Recognition of a helical surface of FlbT by a nanobody

The surface covered by the nanobody lay toward the C-terminal end of FlbT, a flagellar biosynthesis repressor from Methylobacteriaceae. It was mostly helical, with nonpolar side chains set among polar and charged ones. All structures and effects on binding described here were computed from a model's assessment of the interface, and none was measured.

The target sequence was: MSKSNHTKAFIRKGEVFFLNGALIRAHDSVNVEIMISDTFLLPSQIVSEDTAVSHLKKAYYFIQQMLIEPGFRNQWQNRLDDSLTSLPTETKNIIQEAVKANELQKLLSMIRHETKVDARPLN

The starting nanobody was: EVQLVESGGGLVQPGGSLTLSCAASGFTFSSHIMAWYRQAPGKKRELVAYISNSRDINYMKSVKGRFTISRDNAKNSVYLQMNSLRAEDTAVYYCAAFRLSSERAYWGQGTLVTVSS

Computed backbone of the complex, before any changes:
């Protein structure tokens, strides 16, 4: 279980986000502050299957669905395992260990952070 | 040219401690996952621990609580503090660097750790 930091976000009308087991649609634009939560995904952090074209992004989507739909964990695990066969061994090892440890939100964050590092430098 | 250079291996008694270091050059260190792997004679190379570019850490079960991985992005270095060493920890330890999207990892040449009974 992880503690949430204070996260401020602007959710646009019509956008969907995930918070502590609930998938929520905003019918009006709203500023929110997530003060304490177990898990969350902001609208920009949720990917659709249609846009998940790379092997790593497909893995992201399946891990995301494990988080959102834990009752279907086995089905999503099977699809994840298939997608991992196309990834390098080291990447597969990291993903498998994090999923085994049930660190799904941290794993999603780790994949996103690598993408951000590609777009801008980190110290 | 990419280089990963491990150091700190050696002979140690059971219950002893060692610190492994890995100095990296030739790539953007802060953007990479750093990992320690080990390979004992006749065994497959196995992941020991990793530390991501956002400092997420994980350990294999047999070393959790005894080993600590850390990184210093200013020195382009990753470390493995190994405490309460056992004969089963005897192996060549390898530093690896990779990104989740990369096709292959960078590897060091390895450093030998021998835990004598």
């Amino acid at each position: 279980m992880s503690k949430s930091n204070h996260t401020k976000a602007f959710i646009r009308k019509g956008e969907v986000f995930f918070l502590n087991g609930a998938l929520i649609r905003a019918h009006d634009s709203v500023n929110v502050e997530i003060m304490i939560s177990d898990t969350f995904l902001l609208p920009s952090q949720i990917v659709s299957e249609d846009t998940a074209v790379s092997h790593l992004k497909k893995a992201y989507y399946f891990i995301q669905q494990m988080l959102i739909e834990p009752g279907f964990r086995n089905q999503w695990q099977n699809r994840l395992d298939d997608s991992l066969t196309s990834l390098p061994t080291e990447t597969k090892n990291i993903i498998q260990e994090a999923v085994k440890a049930n660190e799904l939100q941290k794993l999603l964050s780790m994949i996103r952070h690598e993408t951000k590092v590609d777009a801008r430098p980190l110290n | 040219e990419v280089q990963l250079v491990e150091s700190g291996g050696g002979l140690v008694q059971p219950g002893g401690s060692l610190t492994l270091s890995c100095a990296a050059s030739g790539f953007t260190f802060s953007s990479h996952i750093m990992a320690w792997y080990r390979q004992a004679p006749g065994k497959k190379r196995e992941l020991v621990a990793y530390i991501s570019n956002s400092r997420d850490i994980n350990y294999m079960k047999s070393v959790k609580g005894r080993f600590t991985i850390s990184r210093d992005n200013a020195k382009n270095s990753v470390y493995l503090q190994m405490n309460s060493l056992r004969a089963e920890d005897t192996a060549v330890y390898y530093c690896a660097a990779f990104r989740l999207s990369s096709e292959r990892a960078y590897w060091g040449q390895g450093t030998l750790v021998t835990v004598s009974s």

Residues were numbered sequentially along each chain, not by an antibody scheme. At the outset, the binder's CDR2 loop lay against target Ile94, Met110 and His113. Its CDR3 loop reached from target Glu90 to Asp118, and its framework met target Glu90, Asn93 and Glu97.

The first mutant, D56E with S101T, seemed in the prediction to bind more strongly than the starting design. In CDR2, the longer Glu56 kept the aspartate's contact with target Met110 and also reached Lys106. In CDR3, Thr101 lost the serine's hydrogen bond to target Glu114 in this model and only grazed Leu56 and Ala119. Neither swap could be credited alone, and both passed into the running best.

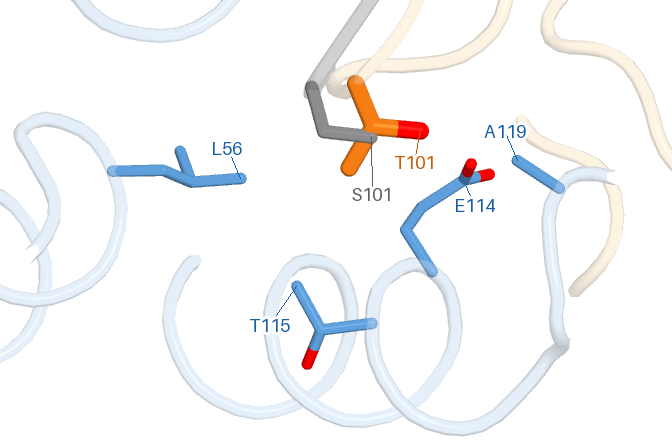
The S101T swap beside target Leu56, Glu114, Thr115 and Ala119, with the old side chain gray, the new one orange and target residues blue. Each close-up shows one of several predicted models, with close polar atoms joined by dashes; the description keeps to bonds found in a majority of the models.

For S54G in CDR2, the prediction was, in a word, neutral. Binder Ser54 had rested against target His113, which glycine scarcely reached. That small contact apparently counted for little, and serine was retained.

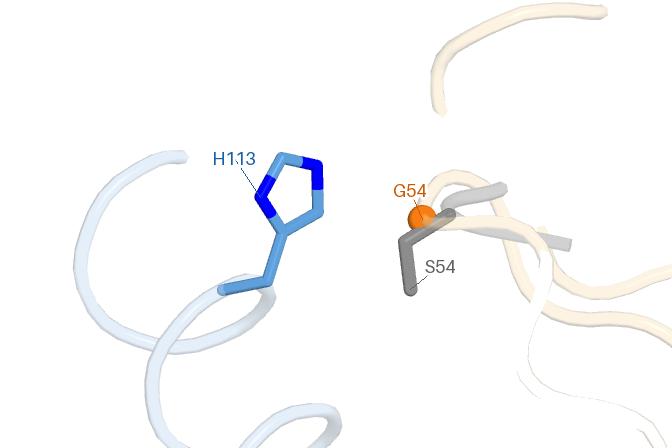
The S54G swap beside target His113.

Engineered into the running best, I33E in CDR1 greatly loosened predicted binding. Binder Ile33 had lain against target Glu114, whereas the mutant could not be placed reliably on the target. Bringing one carboxylate close to another was a plausible cause, and the swap was discarded.

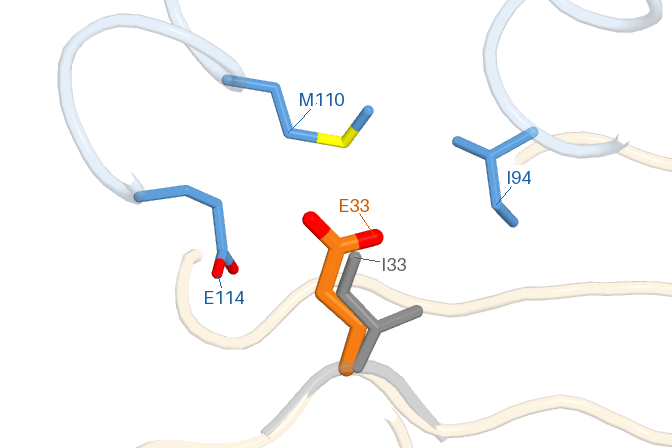
The I33E mutant laid onto the earlier design's pose, with target Ile94, Met110 and Glu114.

Swapping in N58F left the nanobody a far stronger predicted binder. In CDR2, Asn58 had made a hydrogen bond to the backbone of target Glu97, while the phenyl ring spread across target Ala98, Glu103, Lys106 and Leu107. Nearby, binder Met60 settled against target Glu97, and binder Lys64 formed a salt bridge with target Glu103. The ring probably buried nonpolar surface, including the carbon stems of charged side chains, that asparagine had left uncovered. Phe58 was carried forward.

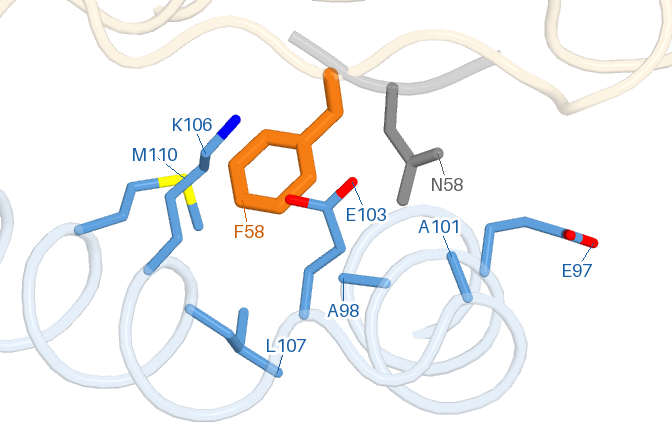
The N58F swap among target Glu97, Ala98, Ala101, Glu103, Lys106, Leu107 and Met110.

When the binder took on I33V, its modelled engagement with the target was enhanced. Valine gave up the isoleucine's contact with target Glu114 and only brushed Ile94 and Met110, so its own contacts did not explain the gain. The smaller, still uncharged side chain may have let CDR2 settle differently: binder Glu56 now met target Ser109, and binder Phe58 exchanged target Lys106 for Glu97 and Ala101. Val33 joined the running best.

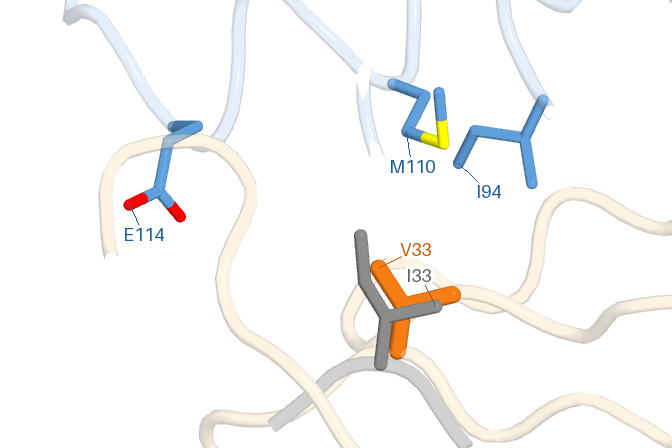
The I33V swap near target Ile94, Met110 and Glu114.

The calculation placed F98V, in CDR3, below the running best. Valine touched target Glu90 and Ile94 as phenylalanine had, but presumably covered them less fully. Contacts also lapsed elsewhere, including that of binder Leu100 with target Leu56, and new hydrogen bonds to target Glu90 and Glu114 evidently did not compensate. Phe98 stayed.

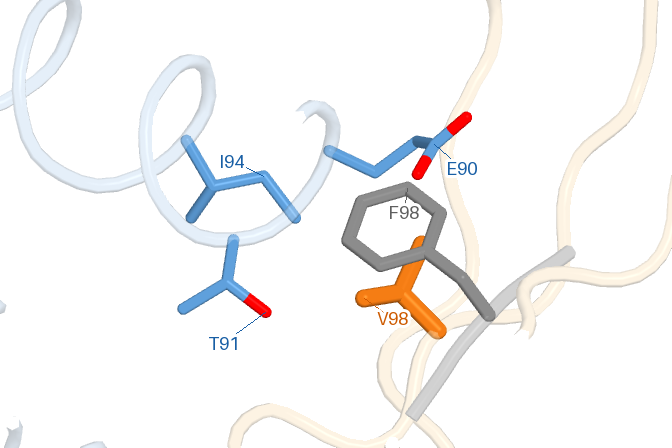
The F98V swap beside target Glu90, Thr91 and Ile94.

The mutant combining S52L and E56M appeared, as modelled, to bind less strongly than the running best. Both CDR2 positions kept contact with target Met110 and gained His113, and Leu52 also reached target Glu114. However, the hydrogen bond from binder Glu56 to target Ser109 was lost, as was the salt bridge from binder Arg99 to target Glu114. The added nonpolar contact may not have repaid these polar losses. The two effects could not be separated, and neither swap was kept.

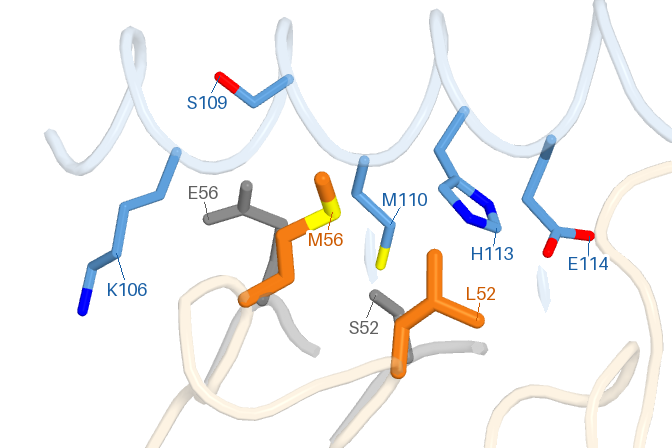
The S52L and E56M swaps with target Lys106, Ser109, Met110, His113 and Glu114.

Summed up in a word, the prediction for E103I was worse. The binder's own Glu103, in CDR3, made only glancing contact with target Pro88, and isoleucine did the same. The contacts offered no explanation, and glutamate remained.

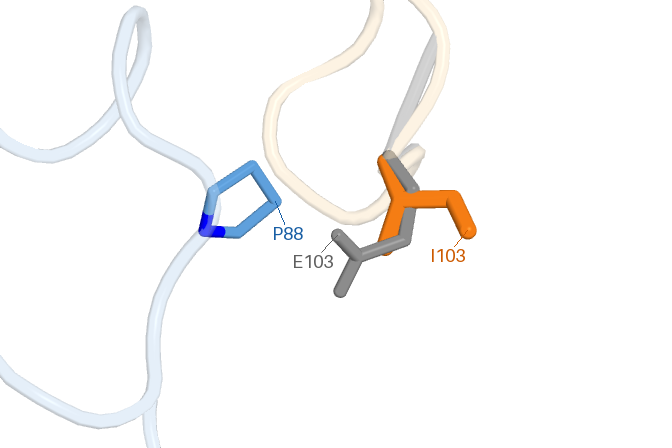
The binder's E103I swap near target Pro88.

Built into CDR3, L100Y sharply weakened computed binding. Binder Leu100 had nestled among target Leu56, Thr91, Met110, Ile111 and Glu114, with a backbone hydrogen bond to Thr91. Tyrosine preserved most of this but traded Ile111 for Ile94, and the salt bridge from binder Arg99 disappeared. This largely nonpolar site probably fitted a branched aliphatic group better than a long, flat ring with a hydroxyl. Leucine was retained.

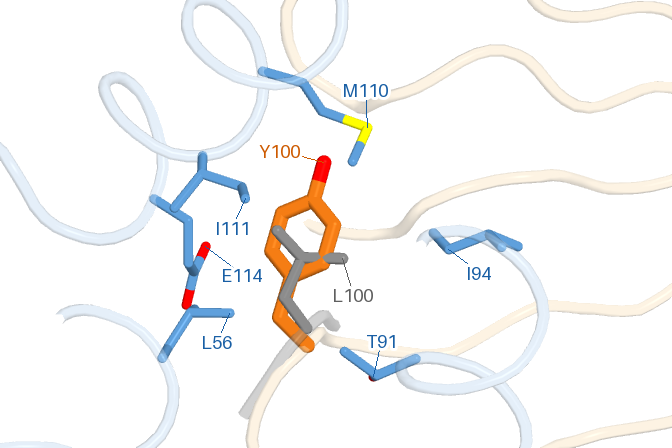
The L100Y swap among target Leu56, Thr91, Ile94, Met110, Ile111 and Glu114.

Introducing Y50R together with E56T made the nanobody a much weaker predicted binder. Binder Tyr50 had covered target Ile94 and Met110, and binder Glu56 had engaged target Ser109 and Met110. No dependable arrangement emerged for the mutant. A charged arginine may have been ill suited to those nonpolar residues, although the threonine could also have contributed. Both swaps were dropped.

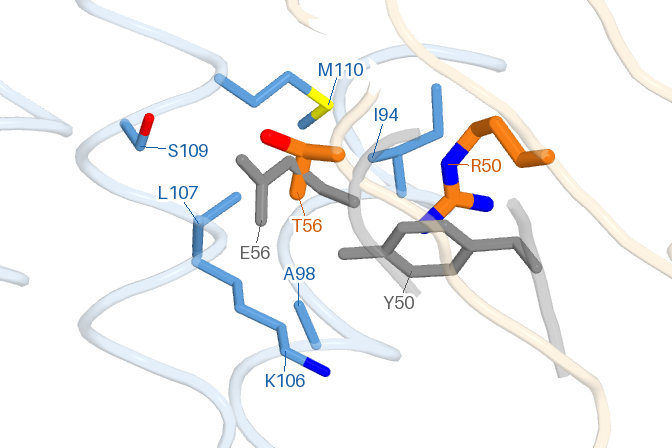
The Y50R and E56T swaps with target Ile94, Ala98, Lys106, Leu107, Ser109 and Met110.

With R99Y in CDR3, the binder's expected engagement was impaired. Arg99 had formed a salt bridge with target Glu114, whereas tyrosine merely skimmed target Thr91. Loss of the charge pair was the likely cost, and arginine stayed.

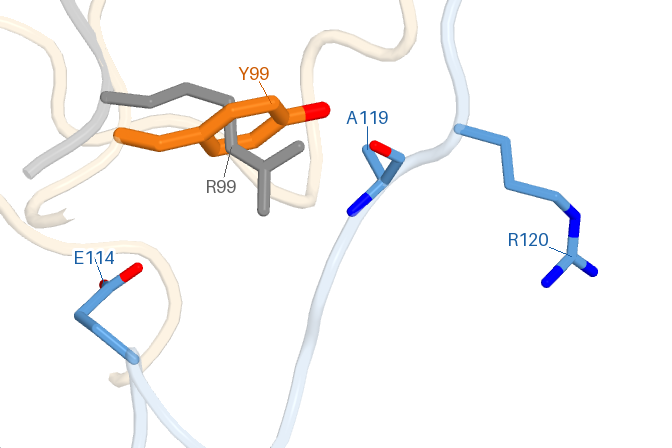
The R99Y swap near target Glu114, Ala119 and Arg120.

Assessed against the target, F58D fell far below the running best in predicted binding. Binder Phe58 had lain across target Glu97, Ala98, Ala101 and Glu103, but the aspartate mutant found no well-defined placement. The swap removed the ring and probably set a negative charge between two glutamates. It was not adopted.

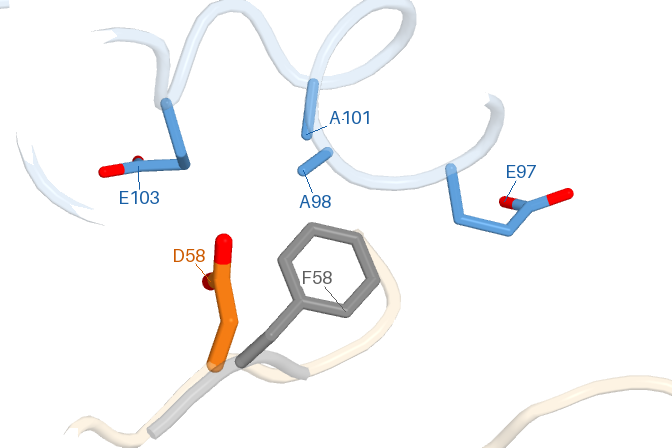
The F58D swap with target Glu97, Ala98, Ala101 and Glu103.

The mutant carrying Y50L and F58W seemed by computation to bind much less strongly than the running best. Leu50 held target Ile94 but lost Met110, and Trp58 kept only target Glu97 from the phenylalanine's partners. Binder Leu47 also lifted away from target Ile94 and Glu97. Leucine may have been too short, tryptophan too bulky, or both, so hydrophobic character alone did not appear sufficient. Neither was carried forward.

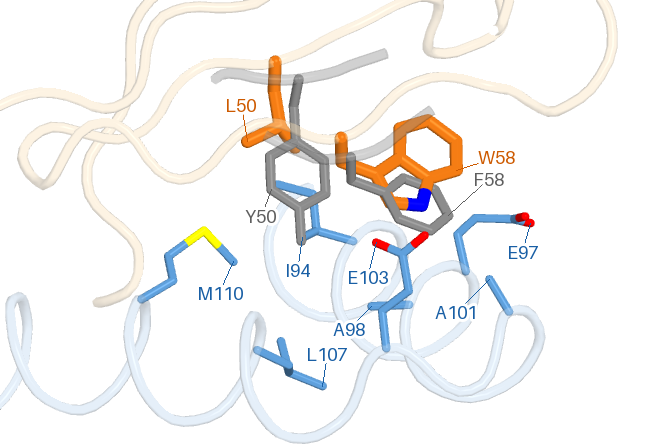
The Y50L and F58W swaps among target Ile94, Glu97, Ala98, Ala101, Glu103, Leu107 and Met110.

S54G, now made alongside Val33 and Phe58, drew a neutral prediction. Glycine again lost most of the serine's contact with target His113. Binder Tyr50 and Glu56 gained hydrogen bonds while binder Phe58 lost target Glu97 and Ala101, changes that may have offset one another. The running best was unchanged.

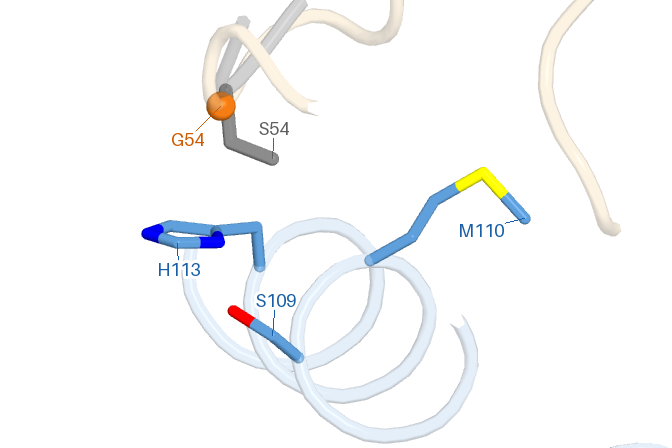
The S54G swap near target Ser109, Met110 and His113.

Engineered in together, S52K and R99Y greatly loosened modelled binding. Lys52 kept the serine's contact with target Met110 and formed a salt bridge with Glu114, while Tyr99 left that glutamate to lie against target Arg120. Binder Ser54, Met60 and Ala105 all lost contacts. Since R99Y alone had cost less, the lysine probably added to the harm in this pairing despite its salt bridge. Both were discarded.

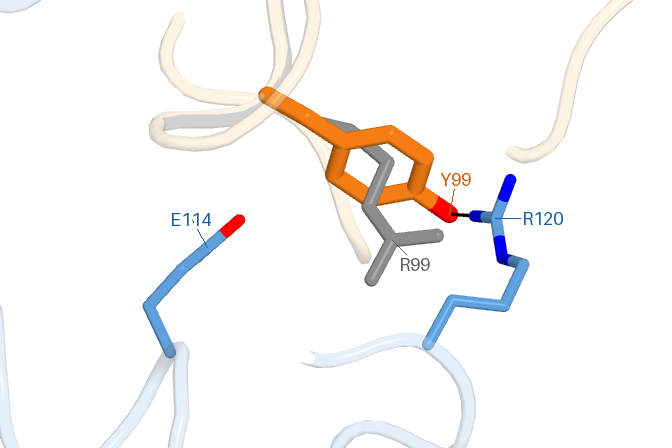
The R99Y swap near target Glu114 and Arg120.

Swapping in F58S left a far weaker binder in the prediction. Serine made a hydrogen bond to target Glu103 but surrendered the ring's broad contact with Glu97, Ala98 and Ala101, and binder Met60 parted from target Glu97. As with asparagine and aspartate, a small polar group seemed a poor substitute for buried surface. Phenylalanine remained.

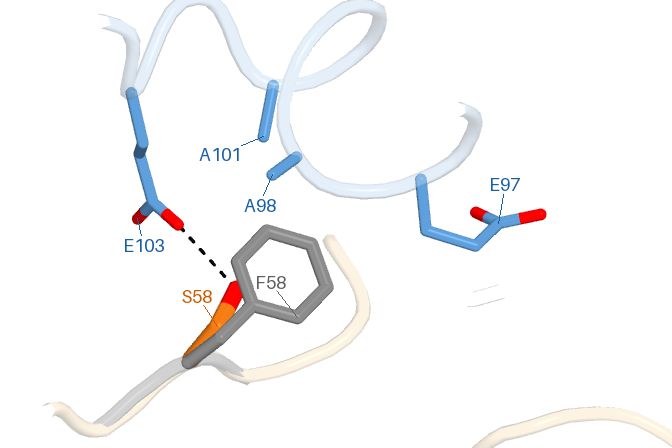
The F58S swap with target Glu97, Ala98, Ala101 and Glu103.

When the binder took on A105R in CDR3, its predicted engagement was severely impaired. Arginine kept the alanine's contact with target Glu90 and added a salt bridge to it. However, binder Tyr37 lost its hydrogen bond to target Asn93, and binder Met60 lost target Glu97. The long side chain may have displaced the framework from the helix, and alanine was kept.

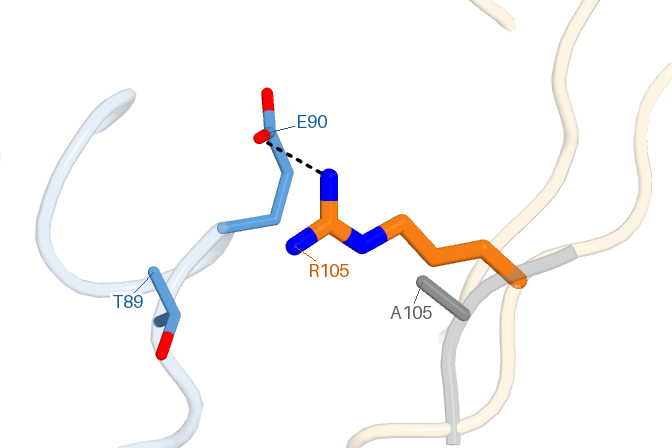
The A105R swap beside target Thr89 and Glu90.

The best design overall carried I33V, D56E, N58F and S101T. It was predicted to bind far better than the start, with a confidently modelled interface.

Its sequence was: EVQLVESGGGLVQPGGSLTLSCAASGFTFSSHVMAWYRQAPGKKRELVAYISNSREIFYMKSVKGRFTISRDNAKNSVYLQMNSLRAEDTAVYYCAAFRLTSERAYWGQGTLVTVSS

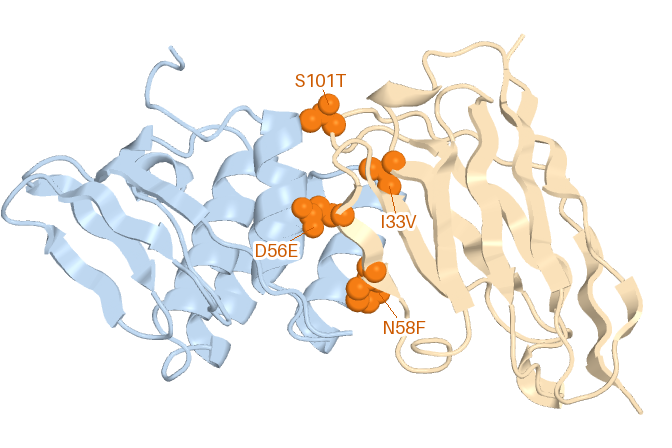
The final complex, with the target pale blue, the binder pale orange and the side chains that differ from the start as orange spheres.

The predictions favored a binder that laid well-fitted nonpolar side chains along the FlbT helices. The clearest preferences were for phenylalanine at binder position 58, over target Ala98 and Ala101, and leucine at 100, against target Leu56, Met110 and Ile111. Binder Phe98 and Tyr50 covered target Ile94, although Tyr50 was only ever replaced in paired swaps. Polar contacts surrounded this core: in the final model, binder Arg99 and Thr101 engaged target Glu114, while binder Tyr37, Glu56 and Lys64 met target Asn93, Ser109 and Glu103, respectively. Compact side chains were preferred at binder positions 33 and 105, namely valine and alanine, and position 54 accepted either serine or glycine.

In the binder, the predictions disfavored an acid at 33, small polar or acidic groups at 58, valine at 98, tyrosine at 99 or 100, isoleucine at 103 and arginine at 105. A new hydrogen bond or salt bridge brought no predicted gain in the mutants where the established packing gave way.